Researcher: The target is integration host factor subunit beta, from a Pseudomonadota bacterium: MTKIELVNIIAQTPGVTKVDAQKVIQAFMSSITKALSTGEKVTLMGFGSLQPVKTKTRMYRDIQSGESKKARGKTIVKFRTGSNLSEKIN

The starting binder is: HNDHVPVEFSPADREDLMKIMAKTAKQFGKILDDYNEARLNAPDDDEKKLWAILKKNLKKLENDLIAAVDALIDRVQAAQAARDLASGKKPKHQ

Predicted complex (target, then binder):
């Protein structure tokens, strides 16, 4: 589980620059992309959480051929926004 | 030029940043929802292509977030300069 506090780094660091903010944002997005690639759950403080999930593997019959085939699990990504962030959207 | 000018965030500036992050989170959720829908409805052979589209959309979101934060920093810089002028202070940078 990975924790990132983007707002605190940008807004509370004395003397932040545009270059500093860009570097922090790139690291934030890189952490998201890495978690998606590795299947890890990511909790992003004040932003939300995401969890890659595989669907269940199943056996099925192919209608055209009549053969039994194996349906592979599909990877999807569940995302929940943080409650504090949702309140700020209003 | 202005890429290296330090700024200080007020509490109001922090709230503006929180609004930018809230919008970004909403857009991120939509990107993932679109990917999930496409992935569940597509043949397995398309998975690599759909993943590439997801990564492309996440890169665009990153660029949009950077642009929004850059614009916020520009506004913070302008507000500080306006306050300094109103108080009779010279800018702190030479």
């Amino acid at each position: 589980m990975t924790k990132i506090e983007l707002v605190n780094i940008i807004a509370q660091t004395p003397g932040v620059t545009k270059v500093d903010a860009q570097k922090v944002i790139q690291a934030f997005m890189s952490s998201i992309t890495k978690a998606l690639s590795t299947g890890e759950k990511v909790t992003l403080m004040g932003f939300g959480s995401l969890q890659p999930v595989k669907t269940k593997t199943r056996m099925y019959r192919d209608i055209q051929s009549g053969e039994s085939k194996k349906a592979r699990g599909k990877t999807i990504v569940k995302f929940r926004t943080g409650s504090n962030l949702s309140e700020k959207i209003n | 030029h202005n890429d290296h000018v330090p700024v200080e965030f007020s509490p109001a500036d922090r709230e503006d940043l929180m609004k930018i992050m809230a919008k970004t989170a909403k857009q991120f959720g939509k990107i993932l929802d679109d990917y999930n829908e496409a992935r569940l409805n597509a043949p397995d052979d398309d998975e690599k292509k759909l993943w590439a589209i997801l990564k492309k959309n996440l890169k665009k979101l990153e660029n949009d977030l950077i642009a929004a934060v850059d614009a916020l920093i520009d506004r913070v810089q302008a507000a500080q300069a306006a306050r300094d002028l109103a108080s009779g202070k010279k800018p702190k940078h030479q």

Modeller: All structures and outcomes here come from computation, and none from experiment.

Researcher: The first round swaps the binder's aspartate 3 to glutamate and alanine 25 to leucine. Is that a gain, a loss or neutral for binding?

Modeller: Neutral, as predicted, so the starting design remains the incumbent. In the binder's opening loop, Glu3 keeps the backbone hydrogen bonds to target Lys18 and Val19. On its first helix, Leu25 reaches beyond target Phe47 to Phe79 and Leu85, but neighbouring binder residues lose Phe47, perhaps cancelling the benefit.

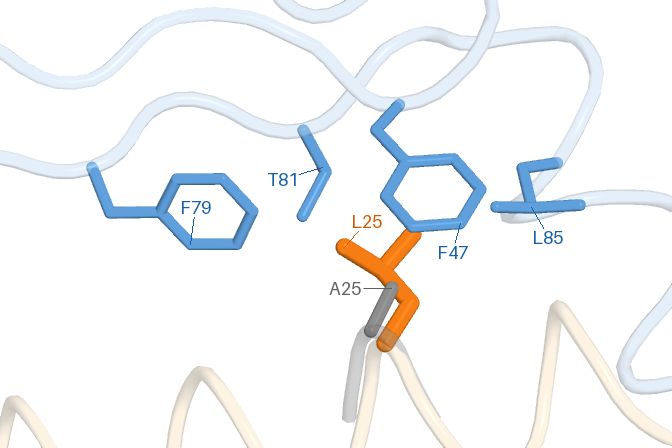
Alanine 25 to leucine near target Phe47, Phe79 and Leu85, with the old side chain gray, the new one orange and target residues blue. Each close-up shows one of several predicted models, with close polar atoms joined by dashes; the text follows the consensus of the predictions, so the two can differ.

Researcher: Proline 6 to alanine with arginine 14 to alanine would impair recognition. True?

Modeller: Not true; predicted recognition stays steady. Ala6 still rests against target Gly15. Ala14 gives up arginine's hydrogen bond to target Asn8, which therefore seems dispensable.

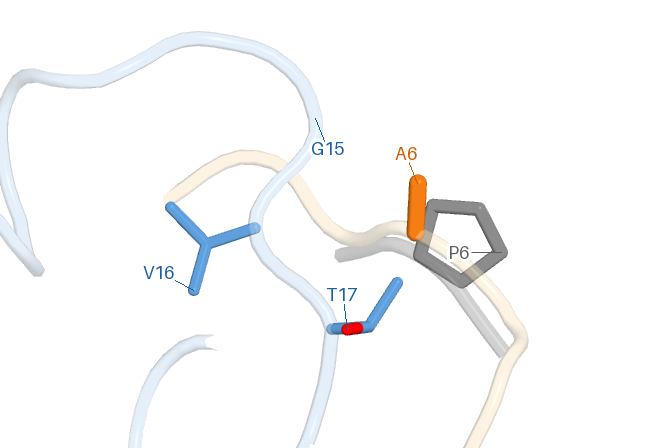
Proline 6 to alanine beside target Gly15, Val16 and Thr17.

Researcher: Is the binder improved by aspartate 3 to leucine and alanine 22 to leucine?

Modeller: It appears not; predicted binding worsens. Leu3 preserves the backbone bonds, but Leu22 loses alanine's contact with target Leu85. A larger side chain may fit poorly there, though either swap could be responsible.

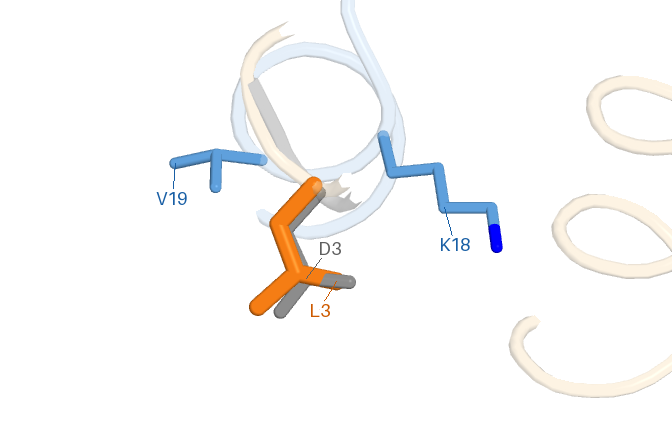
Aspartate 3 to leucine beside target Lys18 and Val19.

Researcher: Should glutamate 47 to lysine with leucine 65 to phenylalanine keep, gain or lose binding?

Modeller: It is likely to lose a great deal, with no reliable bound arrangement predicted. Both sit on the binder's second helix, where Glu47 only grazes target Thr75 and Leu65 lies against target Ile25. An aromatic ring might crowd that contact, but the charge reversal could matter too.

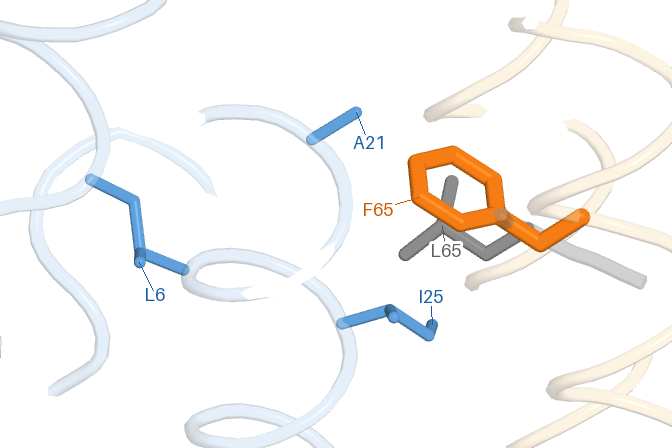
Leucine 65 to phenylalanine near target Leu6, Ala21 and Ile25.

Researcher: Would you expect phenylalanine 9 to leucine and asparagine 36 to tryptophan to loosen the hold?

Modeller: No, the modelled hold is about the same. Leu9 loses target Val16 but still covers Ile10 and Ala11. Trp36, like asparagine, touches target Ile76 and hydrogen-bonds to the backbone of Val77.

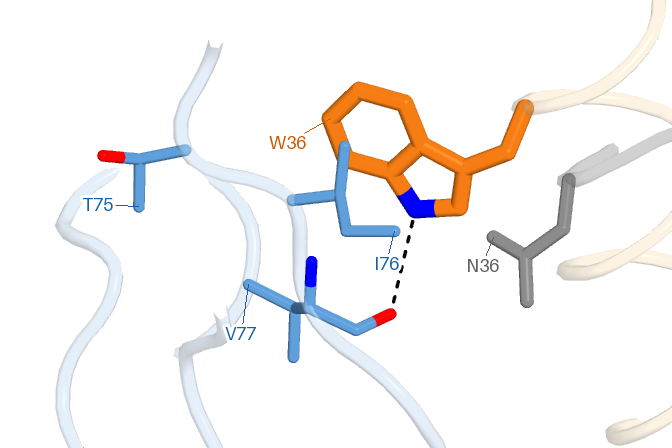
Asparagine 36 to tryptophan beside target Thr75, Ile76 and Val77.

Researcher: How would you label phenylalanine 28 to glutamine with isoleucine 73 to leucine?

Modeller: A large predicted loss, leaving no trustworthy complex. The binder's Phe28 nestles among target Ile32, Phe47, Leu50 and Phe79, while Ile73 touches target Lys18. A polar amide in that oily patch is the likelier culprit, although it isn't tested alone.

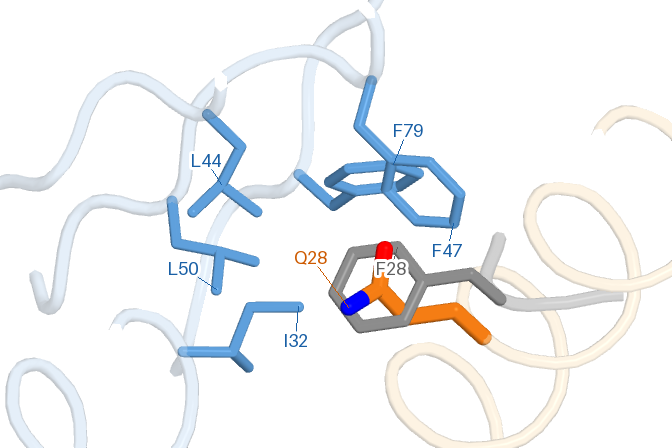
Phenylalanine 28 to glutamine among target Ile32, Phe47, Leu50 and Phe79.

Researcher: Arginine 39 to histidine with leucine 65 to phenylalanine would impair recognition. True?

Modeller: True, severely so in the prediction, which finds no dependable placement. Arg39 lies against target Lys74 despite their like charges, and any relief from replacing it is not evident. Phe65 appears in both this variant and an earlier failure, casting suspicion on bulk beside target Ile25.

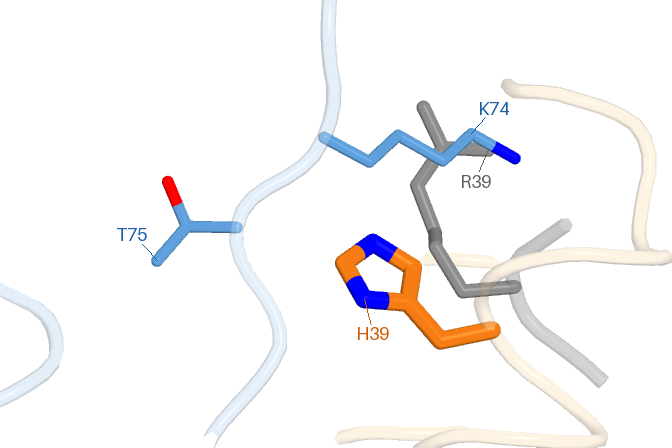
Arginine 39 to histidine beside target Lys74 and Thr75.

Researcher: Do asparagine 2 to arginine and alanine 25 to methionine improve the binder?

Modeller: Apparently not; predicted binding hardly changes. Position 2 only brushes target Lys18 either way. Met25 adds the target's Phe28 to its Phe47 contact, but the binder's own Phe28 loses target Phe47 and Phe79, suggesting another even trade.

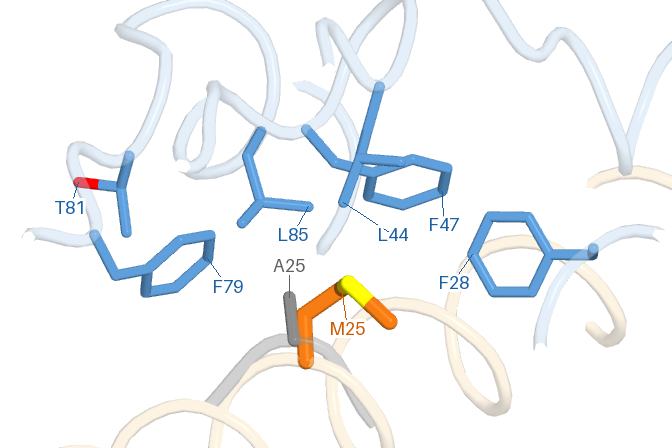
Alanine 25 to methionine near target Phe28, Phe47 and Phe79.

Researcher: Is binding kept, gained or lost with phenylalanine 9 to lysine and asparagine 36 to aspartate?

Modeller: Likely lost, by a wide margin, and the model cannot place the binder with confidence. Lys9 brings charge to the nonpolar patch of target Ile10, Ala11 and Val16. Asp36 lacks the amide that may donate asparagine's hydrogen bond to target Val77. Either could hurt.

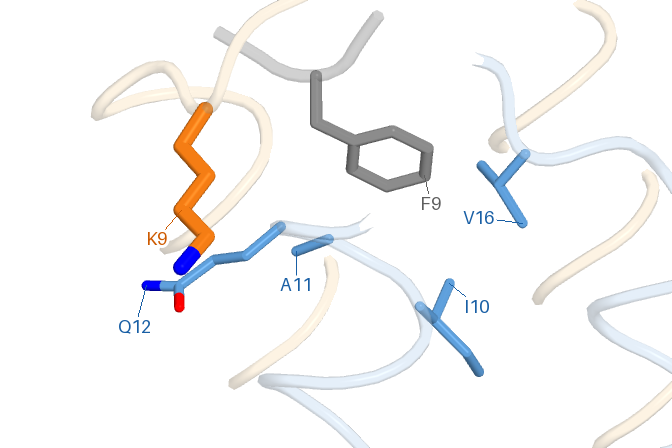
Phenylalanine 9 to lysine, laid onto the earlier design's pose, near target Ile10, Ala11 and Val16.

Researcher: Would aspartate 3 to glutamine and leucine 40 to glutamate loosen the hold?

Modeller: No, the expected hold is much the same. Gln3 retains the backbone bonds, which need no particular side chain. Glu40 trades target Lys74 and Ile76 for Thr55, so this end of the first helix seems adaptable.

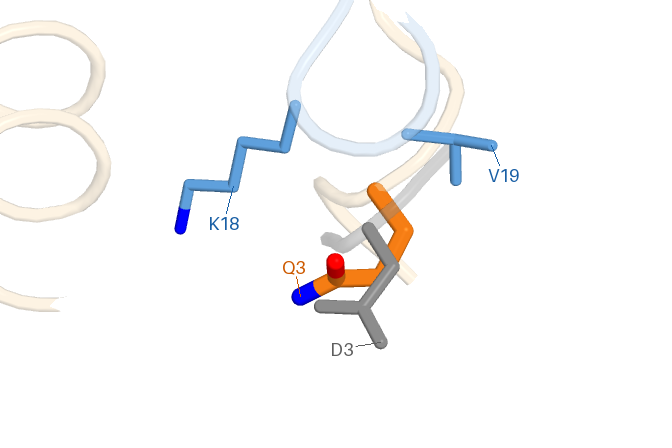
Aspartate 3 to glutamine beside target Lys18 and Val19.

Researcher: Gain, loss or neutral for phenylalanine 28 to tyrosine with asparagine 36 to glutamine?

Modeller: A predicted loss. Both residues keep their partners, so their contacts don't explain it. Burying tyrosine's hydroxyl among the target's hydrophobic side chains is one possible cost.

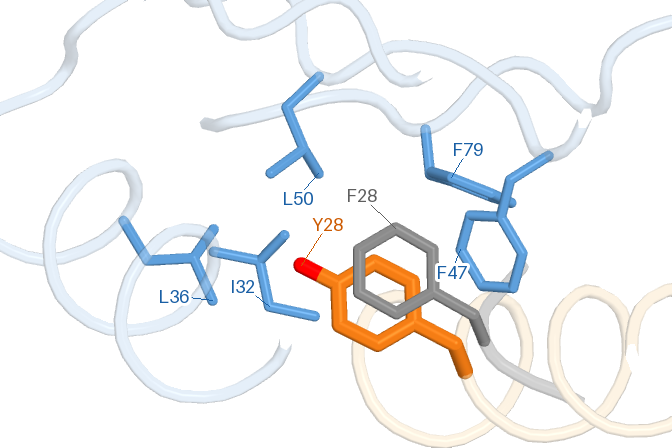
Phenylalanine 28 to tyrosine among target Ile32, Phe47, Leu50 and Phe79.

Researcher: Methionine 18 to tyrosine with alanine 25 to tryptophan would impair recognition. True?

Modeller: Not true; recognition is predicted to improve, and this becomes the incumbent. Tyr18 keeps target Val7 and exchanges Lys88 for Phe47. Where alanine touches only target Phe47, Trp25 spreads across Leu44, Phe47, Gly48, Ser49, Leu50 and Phe79, and hydrogen-bonds to the Phe47 backbone. Its broad ring and NH donor plausibly offer what leucine and methionine cannot, though Tyr18 may share the credit.

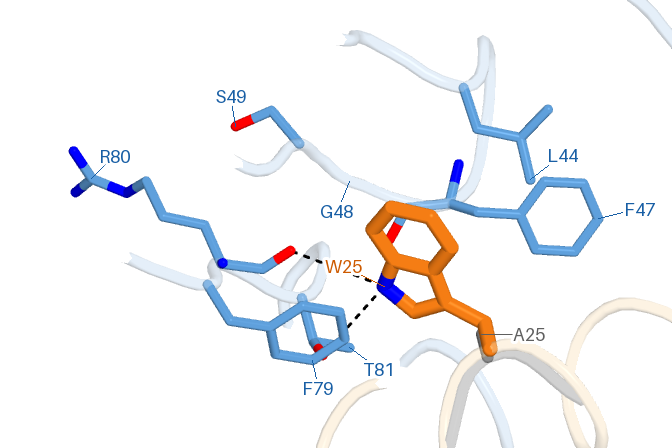
Alanine 25 to tryptophan near target Leu44, Phe47, Gly48, Ser49 and Phe79.

Researcher: Is that incumbent improved by glutamate 15 to glutamine and leucine 32 to isoleucine?

Modeller: It appears not; computed binding stays level. Position 15 goes from no stable contact to skimming target Lys88. Ile32 lets go of target Leu50 but remains on the strand residues Val77 and Phe79.

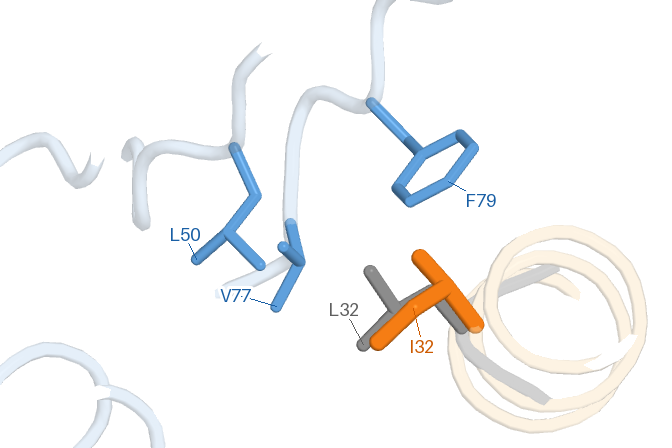
Leucine 32 to isoleucine near target Leu50, Val77 and Phe79.

Researcher: Should histidine 4 to leucine with leucine 32 to threonine keep, gain or lose binding?

Modeller: It is likely to keep it. Leu4 touches target Val19 just as histidine does. Thr32 retains only target Val77, which binder Tyr35 now also touches, so position 32 seems to tolerate a smaller, more polar residue.

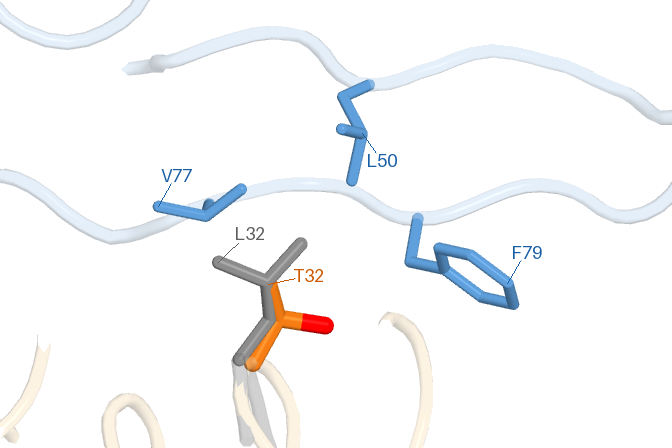
Leucine 32 to threonine near target Leu50, Val77 and Phe79.

Researcher: Would you expect glycine 29 to tryptophan and lysine 55 to asparagine to loosen the hold?

Modeller: Yes, the modelled hold loosens. Position 55 stays marginal beside target Thr33. Trp29 meets target Phe79 more fully than glycine does, but binder Tyr18 and Ala22 lose Phe47, and Trp25 loses Gly48. The added bulk may unseat that stretch of helix.

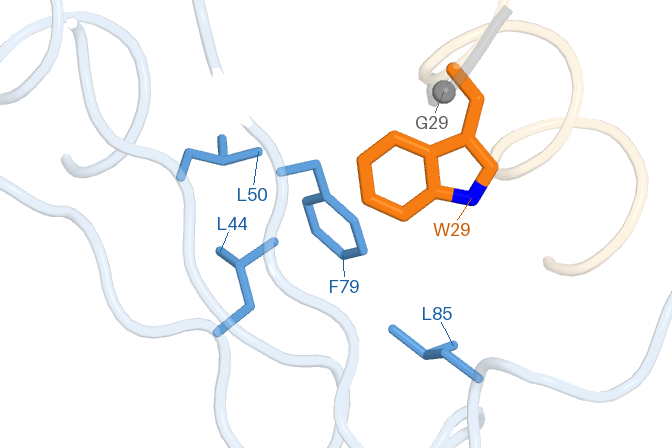
Glycine 29 to tryptophan near target Leu44, Leu50, Phe79 and Leu85.

Researcher: What label goes on phenylalanine 9 to tyrosine with glycine 29 to valine?

Modeller: A large predicted loss. Val29 gains contact with target Phe79, but Tyr9 leaves target Val16 and scarcely reaches Ile10 and Ala11. The opening loop also loses its contacts with target Gly15 and Val19 and its backbone bond to Val16. The hydroxyl may dislodge the loop, though crowding at 29 could contribute.

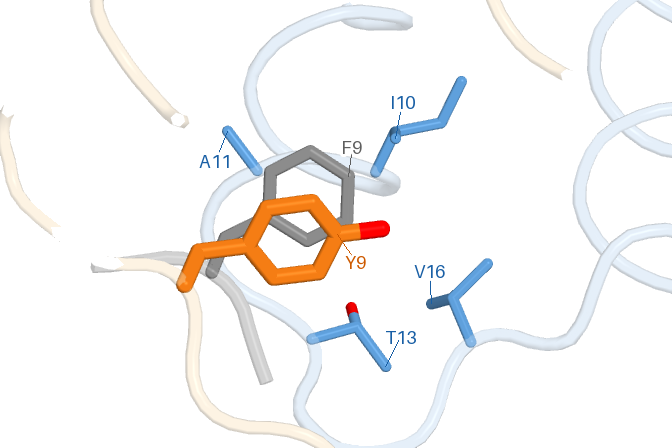
Phenylalanine 9 to tyrosine near target Ile10, Ala11 and Val16.

Researcher: Aspartate 3 to glutamate with phenylalanine 28 to leucine would impair recognition. True?

Modeller: Not true; predicted recognition improves, giving a new incumbent. Glu3 keeps its backbone bonds. Leu28 exchanges target Ile32 and Leu50 for Phe79, while Trp25 gains target Leu85 and Lys26 gains target Ile89. A smaller hydrophobic neighbour may let the tryptophan settle better, although the swaps aren't separated.

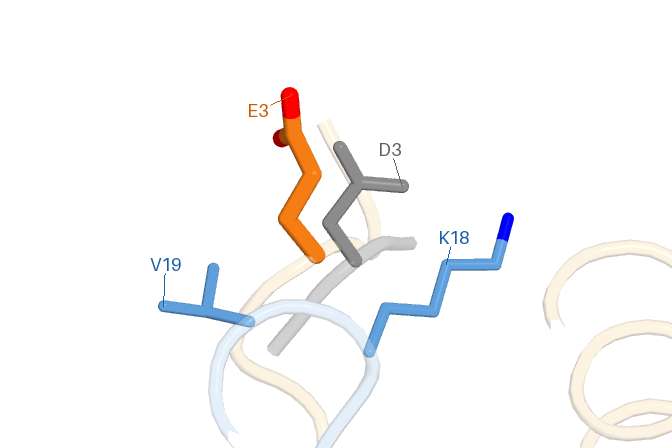
Aspartate 3 to glutamate beside target Lys18 and Val19.

Researcher: Is the binder improved by tryptophan 25 to alanine and leucine 28 to phenylalanine?

Modeller: It appears not; predicted binding worsens sharply. Phe28 regains target Ile32, Phe47 and Leu50, but Ala25 touches only Phe47, losing tryptophan's broad packing and its hydrogen bonds to target Phe47 and Thr81. Tyr18 and Glu3 remain, so they seem insufficient without the Trp25 and Leu28 pair.

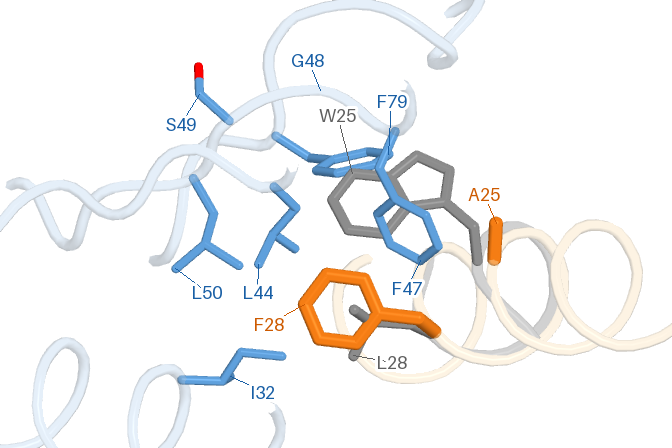
Tryptophan 25 to alanine and leucine 28 to phenylalanine among target Ile32, Leu44, Phe47, Leu50 and Phe79.

Researcher: Which design is best overall?

Modeller: The incumbent carrying Glu3, Tyr18, Trp25 and Leu28, predicted to bind far better than the start: HNEHVPVEFSPADREDLYKIMAKTWKQLGKILDDYNEARLNAPDDDEKKLWAILKKNLKKLENDLIAAVDALIDRVQAAQAARDLASGKKPKHQ

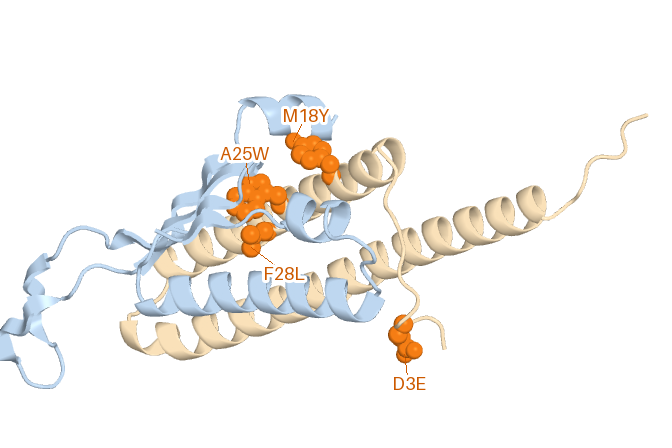
The final complex, with the target pale blue, the binder pale orange and side chains that differ from the start as orange spheres.

Researcher: What does this target want from a binder?

Modeller: The predictions favor covering the target's hydrophobic surface around Leu44, Phe47 and Phe79 with tryptophan at binder position 25, alongside leucine at 28. Tyr18 accompanies them, touching target Phe47 and hydrogen-bonding to the Gly46 backbone. Small residues look safest at 22 and 29, and position 36 appears to suit a hydrogen-bond donor for the target's Val77 backbone.

They also favor an opening loop whose backbone bonds to target Val16, Lys18 and Val19, with phenylalanine or leucine at binder position 9. The second helix offers aliphatic Leu65, Ile66 and Val69 to target Ile25, and Asp74 forms a salt bridge with target Lys18. Binder positions 6, 14, 32 and 40 seem forgiving. Though the evidence comes from paired swaps, the predictions argue against polar or charged groups at 9 and 28, and against added bulk at 22, 29 and 65.